# Designing a Binder for a TonB Family Protein

The target is a TonB family protein from Duganella vulcania.

Target sequence: MDTRACATPEYPPNAYRRGENGSVQLALLVGTDGRVIESKVQKSSGSNELDKAARKSLSQCKFKTTTGEAITEATWTSLTYVWTLD

Starting binder: QKKRKIKQRMIIEFTFYDKNGKKYTRTVKLVRIRDEDDEDDEEEEEKMARQFQQQAQQAYEQLRQLLGGSNFDQLSFFKQLLDQFYNMFYR

The two are predicted to dock like this:
């Protein structure tokens, strides 16, 4: 077995108890080695706890790169993480 | 006694630029349902995983046609990101 490059963020306990939901927009700067070297919250979910959890987990992602097939310079990508309790 | 289901979604918006600087955007959605009690959620997760793979394949093919061969690095990066997020959500 191996360590996953990144894991699904855990629902923050305080936000879970309060029933907080929201969408956080993030930008990740992915380096040529596939590591996230910078992250930004582009639009807050309205919950600092939800924003931090998504940012932390996604910043730990490693994206596989292949020489000659991968991006040759650091690249920004945008994503939205949606926190939902049903 | 039943517990809440936690439904997690990630929406990935990718931006590509052709040789003329024209912007193209594609969006894919990952959905995962976490549940503590039974296997019915496993079937739903498999469905969501298949739907993601279909979305990813369609987006990749559309971009390959739009960008041609001149943007192979961007397409490779897009594919790698989709594969990594699939593993994050469904494995």
């Amino acid at each position: 077995m191996d360590t996953r490059a990144c894991a699904t963020p855990e629902y923050p306990p305080n936000a879970y108890r309060r029933g907080e939901n929201g969408s956080v927009q993030l930008a990740l700067l992915v380096g040529t080695d596939g590591r996230v070297i910078e992250s930004k919250v582009q639009k807050s979910s309205g919950s600092n706890e939800l924003d931090k959890a998504a940012r932390k987990s996604l910043s730990q992602c490693k994206f596989k790169t292949t020489t000659g097939e991968a991006i040759t310079e650091a690249t920004w990508t945008s994503l939205t993480y949606v926190w939902t309790l049903d | 006694q039943k517990k809440r289901k936690i439904k997690q979604r990630m929406i990935i918006e990718f931006t590509f630029y052709d040789k003329n600087g024209k912007k193209y955007t594609r969006t894919v959605k990952l959905v995962r349902i976490r549940d503590e009690d039974d296997e019915d959620d496993e079937e739903e997760e498999e469905k969501m995983a298949r739907q993601f793979q279909q979305q990813a394949q369609q987006a990749y093919e559309q971009l390959r046609q739009l960008l041609g061969g001149s943007n192979f690095d961007q397409l490779s990066f897009f594919k790698q990101l989709l594969d990594q997020f699939y593993n994050m959500f469904y494995r």

The structures and the effects described here all come from a prediction model, and real binding may differ.

## 1. F72->K

The first mutation is on the binder's helix 2. F72 has no steady contact with the target, and F72->K swaps its aromatic ring for a long, positively charged chain.

In the prediction, the mutant comes out level with the template, so F72 stays. K72 finds no steady contact either. Elsewhere, the binder's F89 gains a contact with the target's T8, while M88 loses a hydrogen bond from its backbone to that same residue. A side chain that misses the target in both forms probably has little to offer either way.

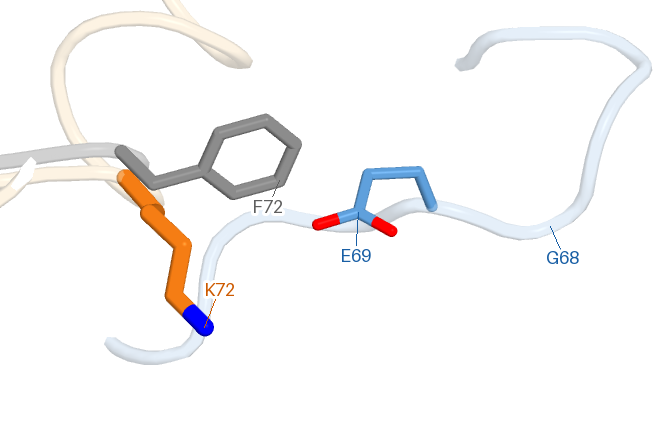
F72->K in close-up, with the old side chain gray, the new one orange and the target's G68 and E69 blue. Only one of the repeated predictions is pictured each time, with dashes for its possible hydrogen bonds; some don't hold up in repeat predictions, and the text doesn't count them.

## 2. D73->R

One position along helix 2, D73 only grazes the target's T72. D73->R reverses the charge and lengthens the side chain.

Again the expected effect is neutral, and the template keeps D73. R73 does settle against T72, but the binder's Q84 loses its hydrogen bond to the backbone of the target's K62. The gain and the loss may roughly cancel, though the contacts alone can't prove it.

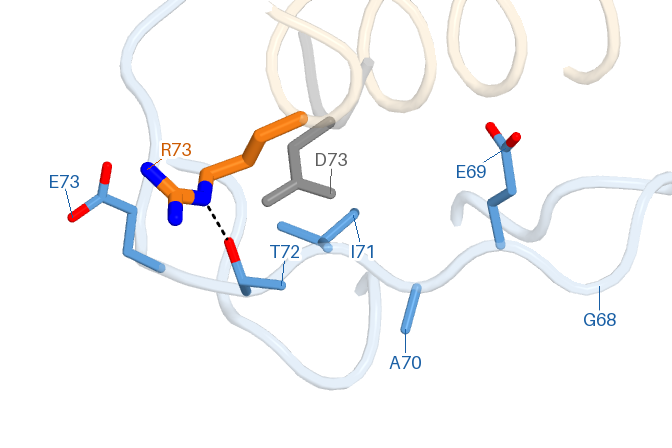
D73->R in close-up, with the target's G68, E69, A70, I71, T72 and E73.

## 3. L81->M

L81 sits on helix 2, where it touches the target's F63 and T77. L81->M trades a branched nonpolar side chain for a longer, unbranched one.

This mutant is expected to be a much stronger binder, and it becomes the new template. Yet M81 meets the same two residues, F63 and T77. The changes are elsewhere: the binder's Q8 reaches W83 and F89 reaches T8, while F77 loses T75, F85 loses L79, and M88's backbone loses its hydrogen bond to T8. Methionine's flexibility may help it fit against F63, but the contact list doesn't explain so large a gain.

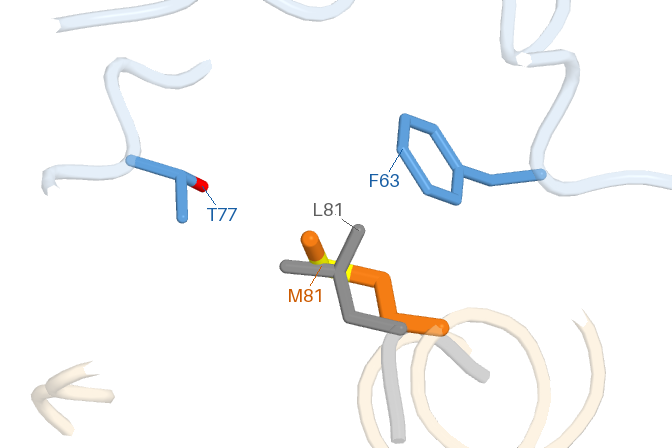
L81->M in close-up, with the target's F63 and T77.

## 4. Q80->M

Next door, the template's Q80 lies against the target's K64. Q80->M replaces a polar amide with a nonpolar chain of similar length.

The mutation is expected to help, and M80 joins M81 in the template. M80 now touches F63, T65, A70 and I71. Nearby, the binder's D73 gains contact with I71 and hydrogen bonds to T72, one of them to its backbone. One backbone pairing, between the binder's E13 and the target's S78, is lost. The likely reason is that a nonpolar side chain suits a patch containing F63, A70 and I71 better than an amide does.

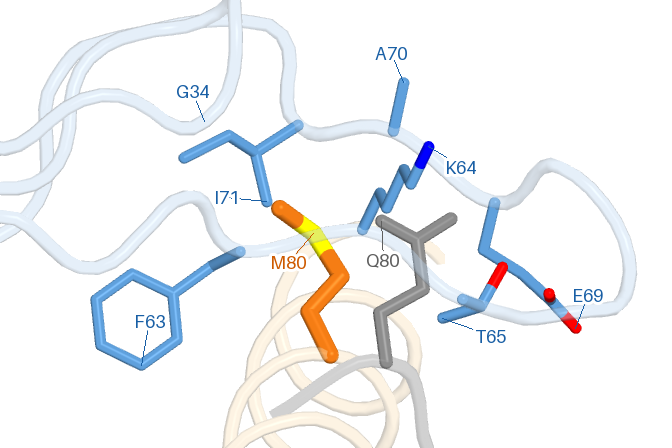
Q80->M in close-up, with the target's G34, F63, K64, T65, E69, A70 and I71.

## 5. F89->E

F89, near the end of helix 2, rests on the target's T8 and Y81. F89->E removes the aromatic ring and brings in a negative charge.

The mutant falls far behind in the prediction, so F89 stays in the template. The model can't place this variant on the target with any confidence, which leaves no new contacts to read. A charged side chain is probably a poor substitute for a ring that lies against Y81.

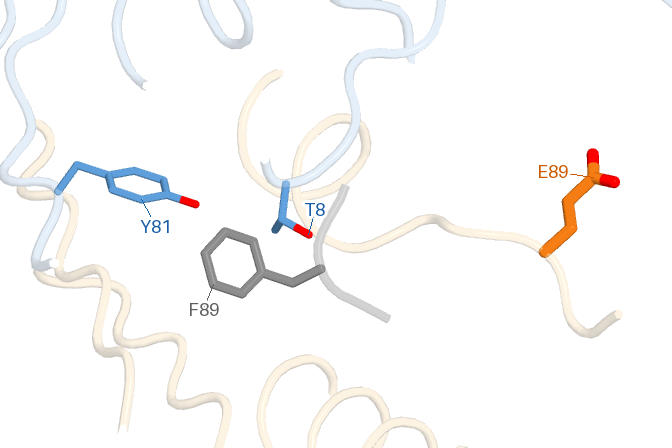
F89->E in close-up, the variant laid onto the earlier design's pose, with the target's T8 and Y81.

## 6. F89->L

The same position now gets a gentler mutation. F89->L keeps a nonpolar side chain but gives up the ring that touches T8 and Y81.

It is still expected to hurt binding badly, and the template is unchanged. L89 only grazes T8 and no longer reaches Y81. The binder's Q8 also loses Y81 and W83, and M10 loses L58. Being nonpolar is apparently not enough here; the size and aromatic character of F seem to matter too.

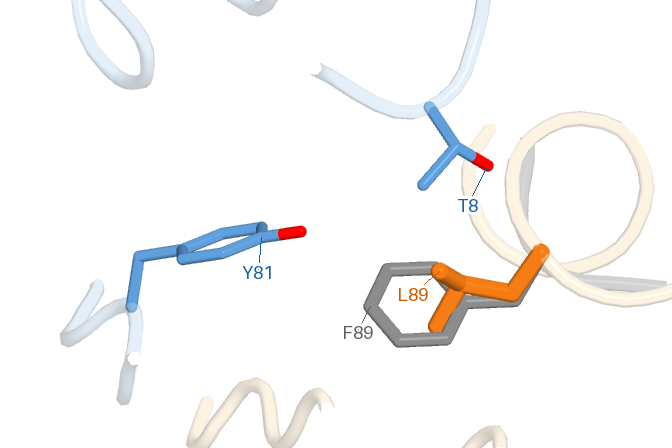
F89->L in close-up, with the target's T8 and Y81.

## 7. R9->Y

On strand 1 of the binder, R9 pairs backbone to backbone with the target's V82, and its side chain lies against the same residue. R9->Y exchanges a positive charge for an aromatic ring.

The prediction makes this mutant a weaker binder, so R9 remains. Y9 keeps both the backbone pairing and the contact with V82, so the listed contacts don't account for the drop. Loss of the positive charge is one possible cause.

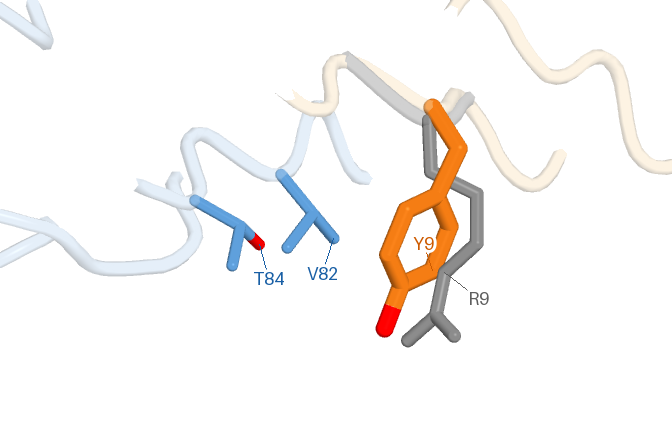
R9->Y in close-up, with the target's V82 and T84.

## 8. E36->F

E36 lies in a loop of the binder, where it touches the target's Y16 and hydrogen bonds to it. E36->F puts a bulky nonpolar ring in place of a charged side chain.

A large loss is expected, and E36 stays. F36 has no steady contact with the target. Other contacts go as well: Q8 loses Y81 and W83, and S76 loses E69, although F85 gains L79. Phenylalanine's side chain can't form the hydrogen bond that E36 makes with Y16, which is a likely part of the cost.

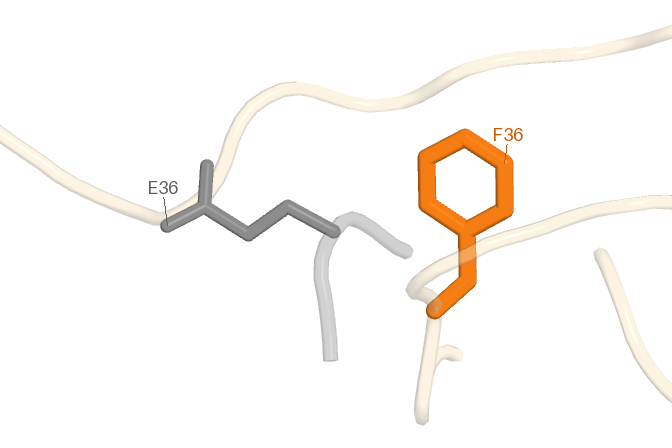
E36->F in close-up, the old binder laid onto the new pose, with no target residue close enough to be drawn.

## 9. R64->K, D73->E and S76->N

Three mutations arrive together. R64, on helix 1, has no steady contact. On helix 2, D73 touches I71 and T72 and hydrogen bonds to T72's side chain and backbone, while S76 lies against the target's E69.

The mutant and the template come out about even, and none of the three is carried forward. K64 still touches nothing steadily, and E73 merely grazes T72. N76 keeps E69 and adds a hydrogen bond to it. Elsewhere, R32 gains T8 and M80 loses A70. The new bond at N76 may offset what is lost at E73, but a bundle can't separate the two.

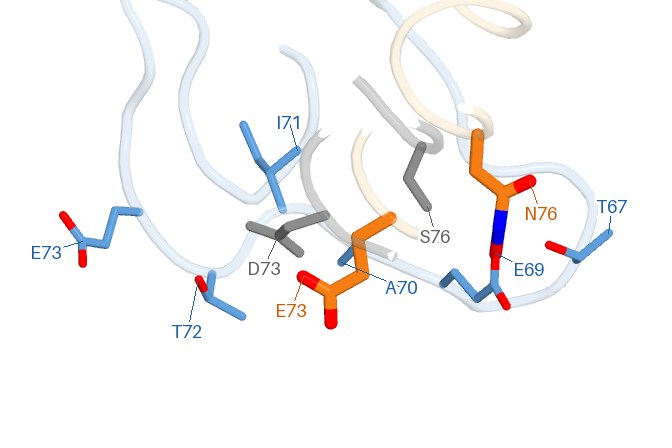
D73->E and S76->N in close-up, with the target's T67, E69, A70, I71, T72 and E73.

## 10. R9->K, I12->V and Y90->F

This trio returns to R9, with its backbone pairing and side-chain contact at V82. I12, also on strand 1, touches the target's L79, and Y90 on helix 2 has no steady contact.

No real change is expected, and the template stands. K9 and V12 keep the contacts of the residues they replace, and F90 still touches nothing steadily. The one listed loss is K7's contact with T84. All three mutations are conservative: K9 keeps the positive charge, V12 stays nonpolar and F90 stays aromatic.

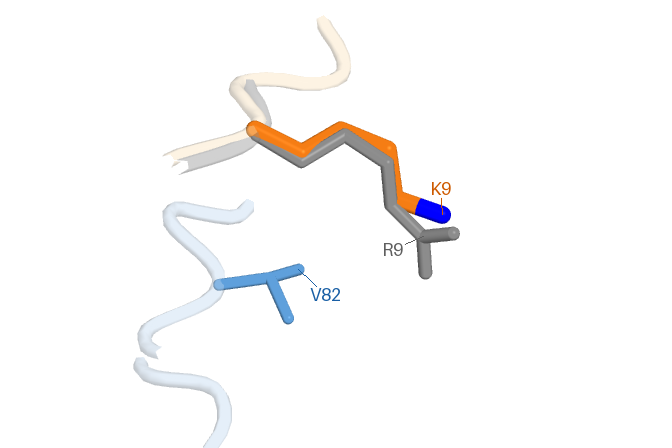
R9->K in close-up, with the target's V82.

## 11. Q8->L

Q8, on strand 1, is a busy residue. It hydrogen bonds to the target's Y81 and to the backbone of P9, and it lies against Y81 and W83. Q8->L keeps a similar size but removes the polar amide.

The mutant comes out behind in the prediction, so Q8 is kept. L8 holds on to W83 and picks up T8, but loses its contact with Y81 and both hydrogen bonds. Leucine's side chain can't hydrogen bond, which probably explains the loss.

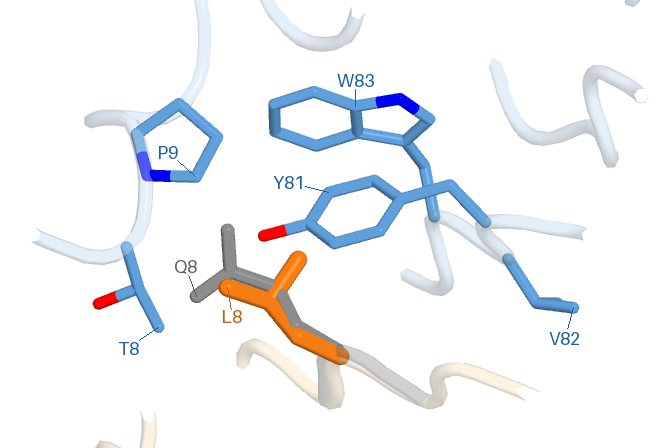
Q8->L in close-up, with the target's T8, P9, Y81, V82 and W83.

## 12. R4->K, I6->M and Q8->E

Three positions near the start of the binder change at once. R4 touches Y16 and L85 and hydrogen bonds to Y16's backbone. I6 rests on Y11, and Q8 has the contacts just described.

This combination is expected to be a much weaker binder, and the template doesn't change. K4 only grazes Y16. M6 does well on paper, touching Y11, Y16 and L85. E8 merely brushes P9, Y81 and V82, with no hydrogen bonds left. S76 and K79 also lose contacts with E69 and T65, while E13 regains its backbone pairing with S78. The weakened contacts at 4 and 8 are the likeliest cause, but the bundle doesn't say which matters more.

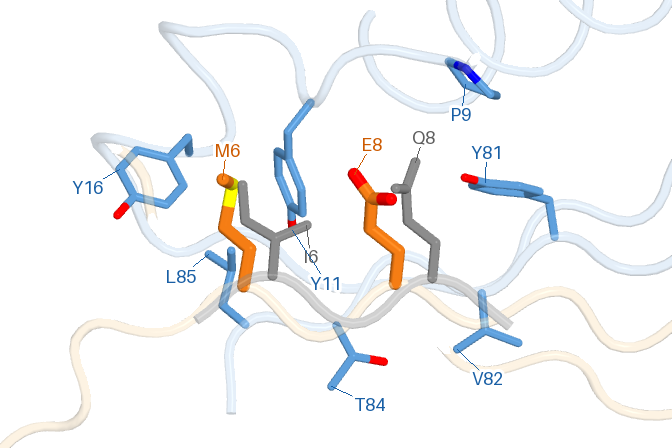
Q8->E and I6->M in close-up, with the target's P9, Y11, Y16, Y81, V82, T84 and L85.

## 13. R4->P

Here R4 changes alone. R4->P replaces a long, charged side chain with a short, rigid ring.

The mutation is expected to hurt a great deal, and R4 stays. P4 still touches Y16 and L85 but loses the hydrogen bond to Y16's backbone. R32 and E36 lose hydrogen bonds to T8 and Y16, and S76 loses E69. There are gains too, including a salt bridge between the binder's K7 and the target's D86, but they don't rescue the mutant. Proline has neither arginine's charge nor its hydrogen-bonding side chain, a plausible reason for the drop.

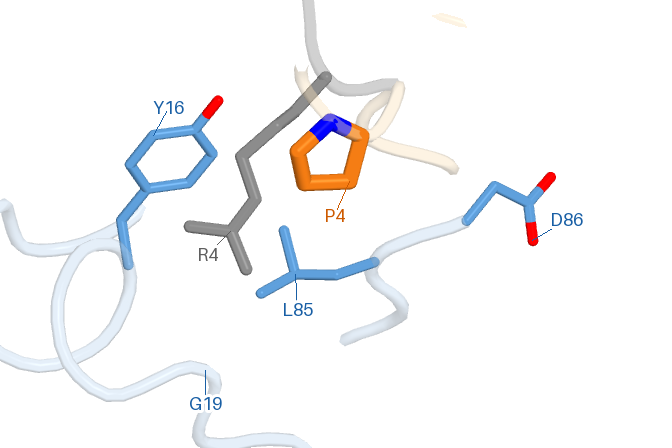
R4->P in close-up, with the target's Y16, G19, L85 and D86.

## 14. I12->V, D38->G and S76->N

Two mutations seen earlier in other company return with a new one. I12 touches L79, S76 touches E69, and D38, in a loop, has no steady contact.

This mutant comes out ahead, and all three mutations enter the template. V12 keeps L79, and G38 touches nothing steadily. N76 lies against E69 and A70 and hydrogen bonds to A70's backbone. R32 gains T8 and K79 gains E69, while R4 loses its hydrogen bond to Y16's backbone and K7 loses T84. The larger polar side chain at N76 offers a likely reason, but the credit belongs to the bundle.

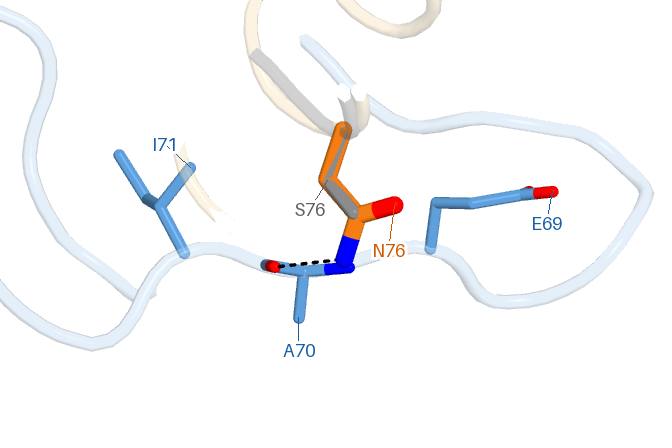
S76->N in close-up, with the target's E69, A70 and I71.

## 15. D73->E

D73 touches I71 and T72 and hydrogen bonds to T72's side chain and backbone. D73->E keeps the charge and lengthens the chain, this time alone.

The prediction sees no clear difference, so D73 remains. E73 keeps only its contact with T72. N76 loses A70 and the bond to its backbone, K79 loses E69, and M80 gains K64. So many losses would suggest a penalty, yet none appears; these contacts may contribute little.

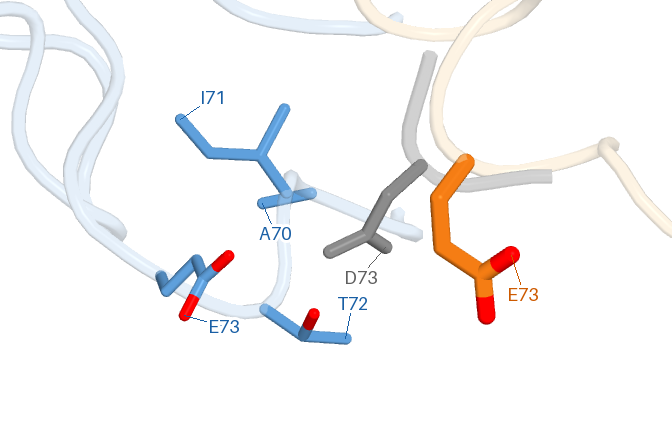
D73->E in close-up, with the target's A70, I71, T72 and E73.

## 16. Q8->Y

Q8 still holds its hydrogen bonds to Y81 and P9's backbone, and its contacts with Y81 and W83. Q8->Y brings in a large aromatic ring with a polar tip.

The mutant is expected to bind far more weakly, and Q8 stays. Y8 touches only T8. R32 loses its contact and hydrogen bond with T8, and R34 loses its bond to P9's backbone. The bulk of the ring probably doesn't suit the space that glutamine fills.

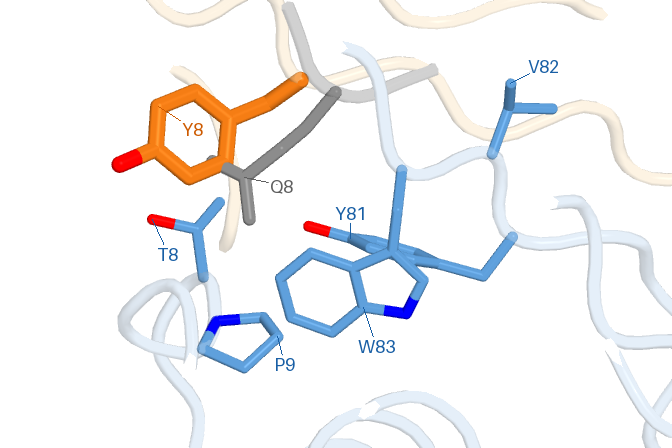
Q8->Y in close-up, with the target's T8, P9, Y81, V82 and W83.

## 17. R9->K

R9->K now appears by itself, at the strand position that pairs with V82.

The expected effect is neutral, and the template keeps R9. K9 preserves both the backbone pairing and the side-chain contact. The shared positive charge is a plausible reason the swap is tolerated.

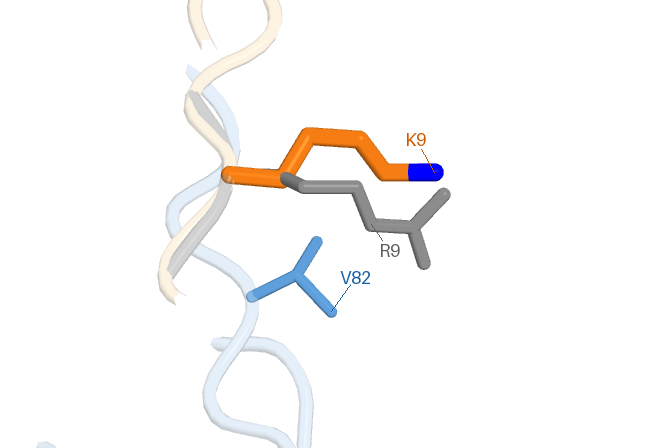
R9->K in close-up, with the target's V82.

## The best design

The overall best is the template set in trial 14, which carries L81->M, Q80->M, I12->V, D38->G and S76->N. It is predicted to be a far stronger binder than the starting design.

Final binder: QKKRKIKQRMIVEFTFYDKNGKKYTRTVKLVRIRDEDGEDDEEEEEKMARQFQQQAQQAYEQLRQLLGGSNFDQLNFFKMMLDQFYNMFYR

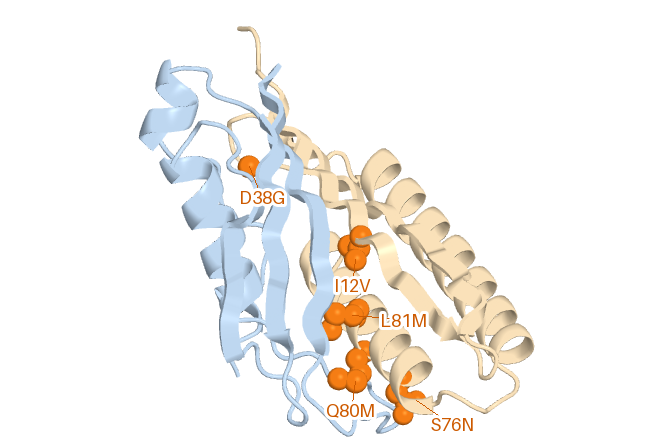
The whole final complex, with the target pale blue, the binder pale orange and the side chains that differ from the start shown as orange spheres.

## What this target wants from a binder

The predictions favor a binder that meets the target in two ways: strand 1 pairs with the target's strand from T80 to D86, and helix 2 covers a largely nonpolar surface around F63, I71 and T77.

On the helix, they favor methionine at 80 and 81, and an aromatic ring at 89 against T8 and Y81. Both leucine and glutamate at 89 are expected to be costly. Asparagine at 76 is promising but unproven, since it helps in one bundle and is neutral in another. Position 73 is forgiving: arginine and glutamate both come out level with aspartate.

On the strand, glutamine at 8 is the one to protect. Leucine and tyrosine each do worse alone, and glutamate does worse in a bundle. Position 9 accepts arginine or lysine, but tyrosine is expected to hurt. Valine at 12 keeps the contact with L79, though it is never tested alone.

In the loops, the predictions favor a glutamate at 36 that can hydrogen bond to Y16, and an arginine at 4. Proline at 4 is costly by itself; lysine there is seen only within a losing bundle.

What to avoid, then, is a nonpolar ring at 36, a charge at 89, and any trade of glutamine's hydrogen bonds at 8 for bulk or grease.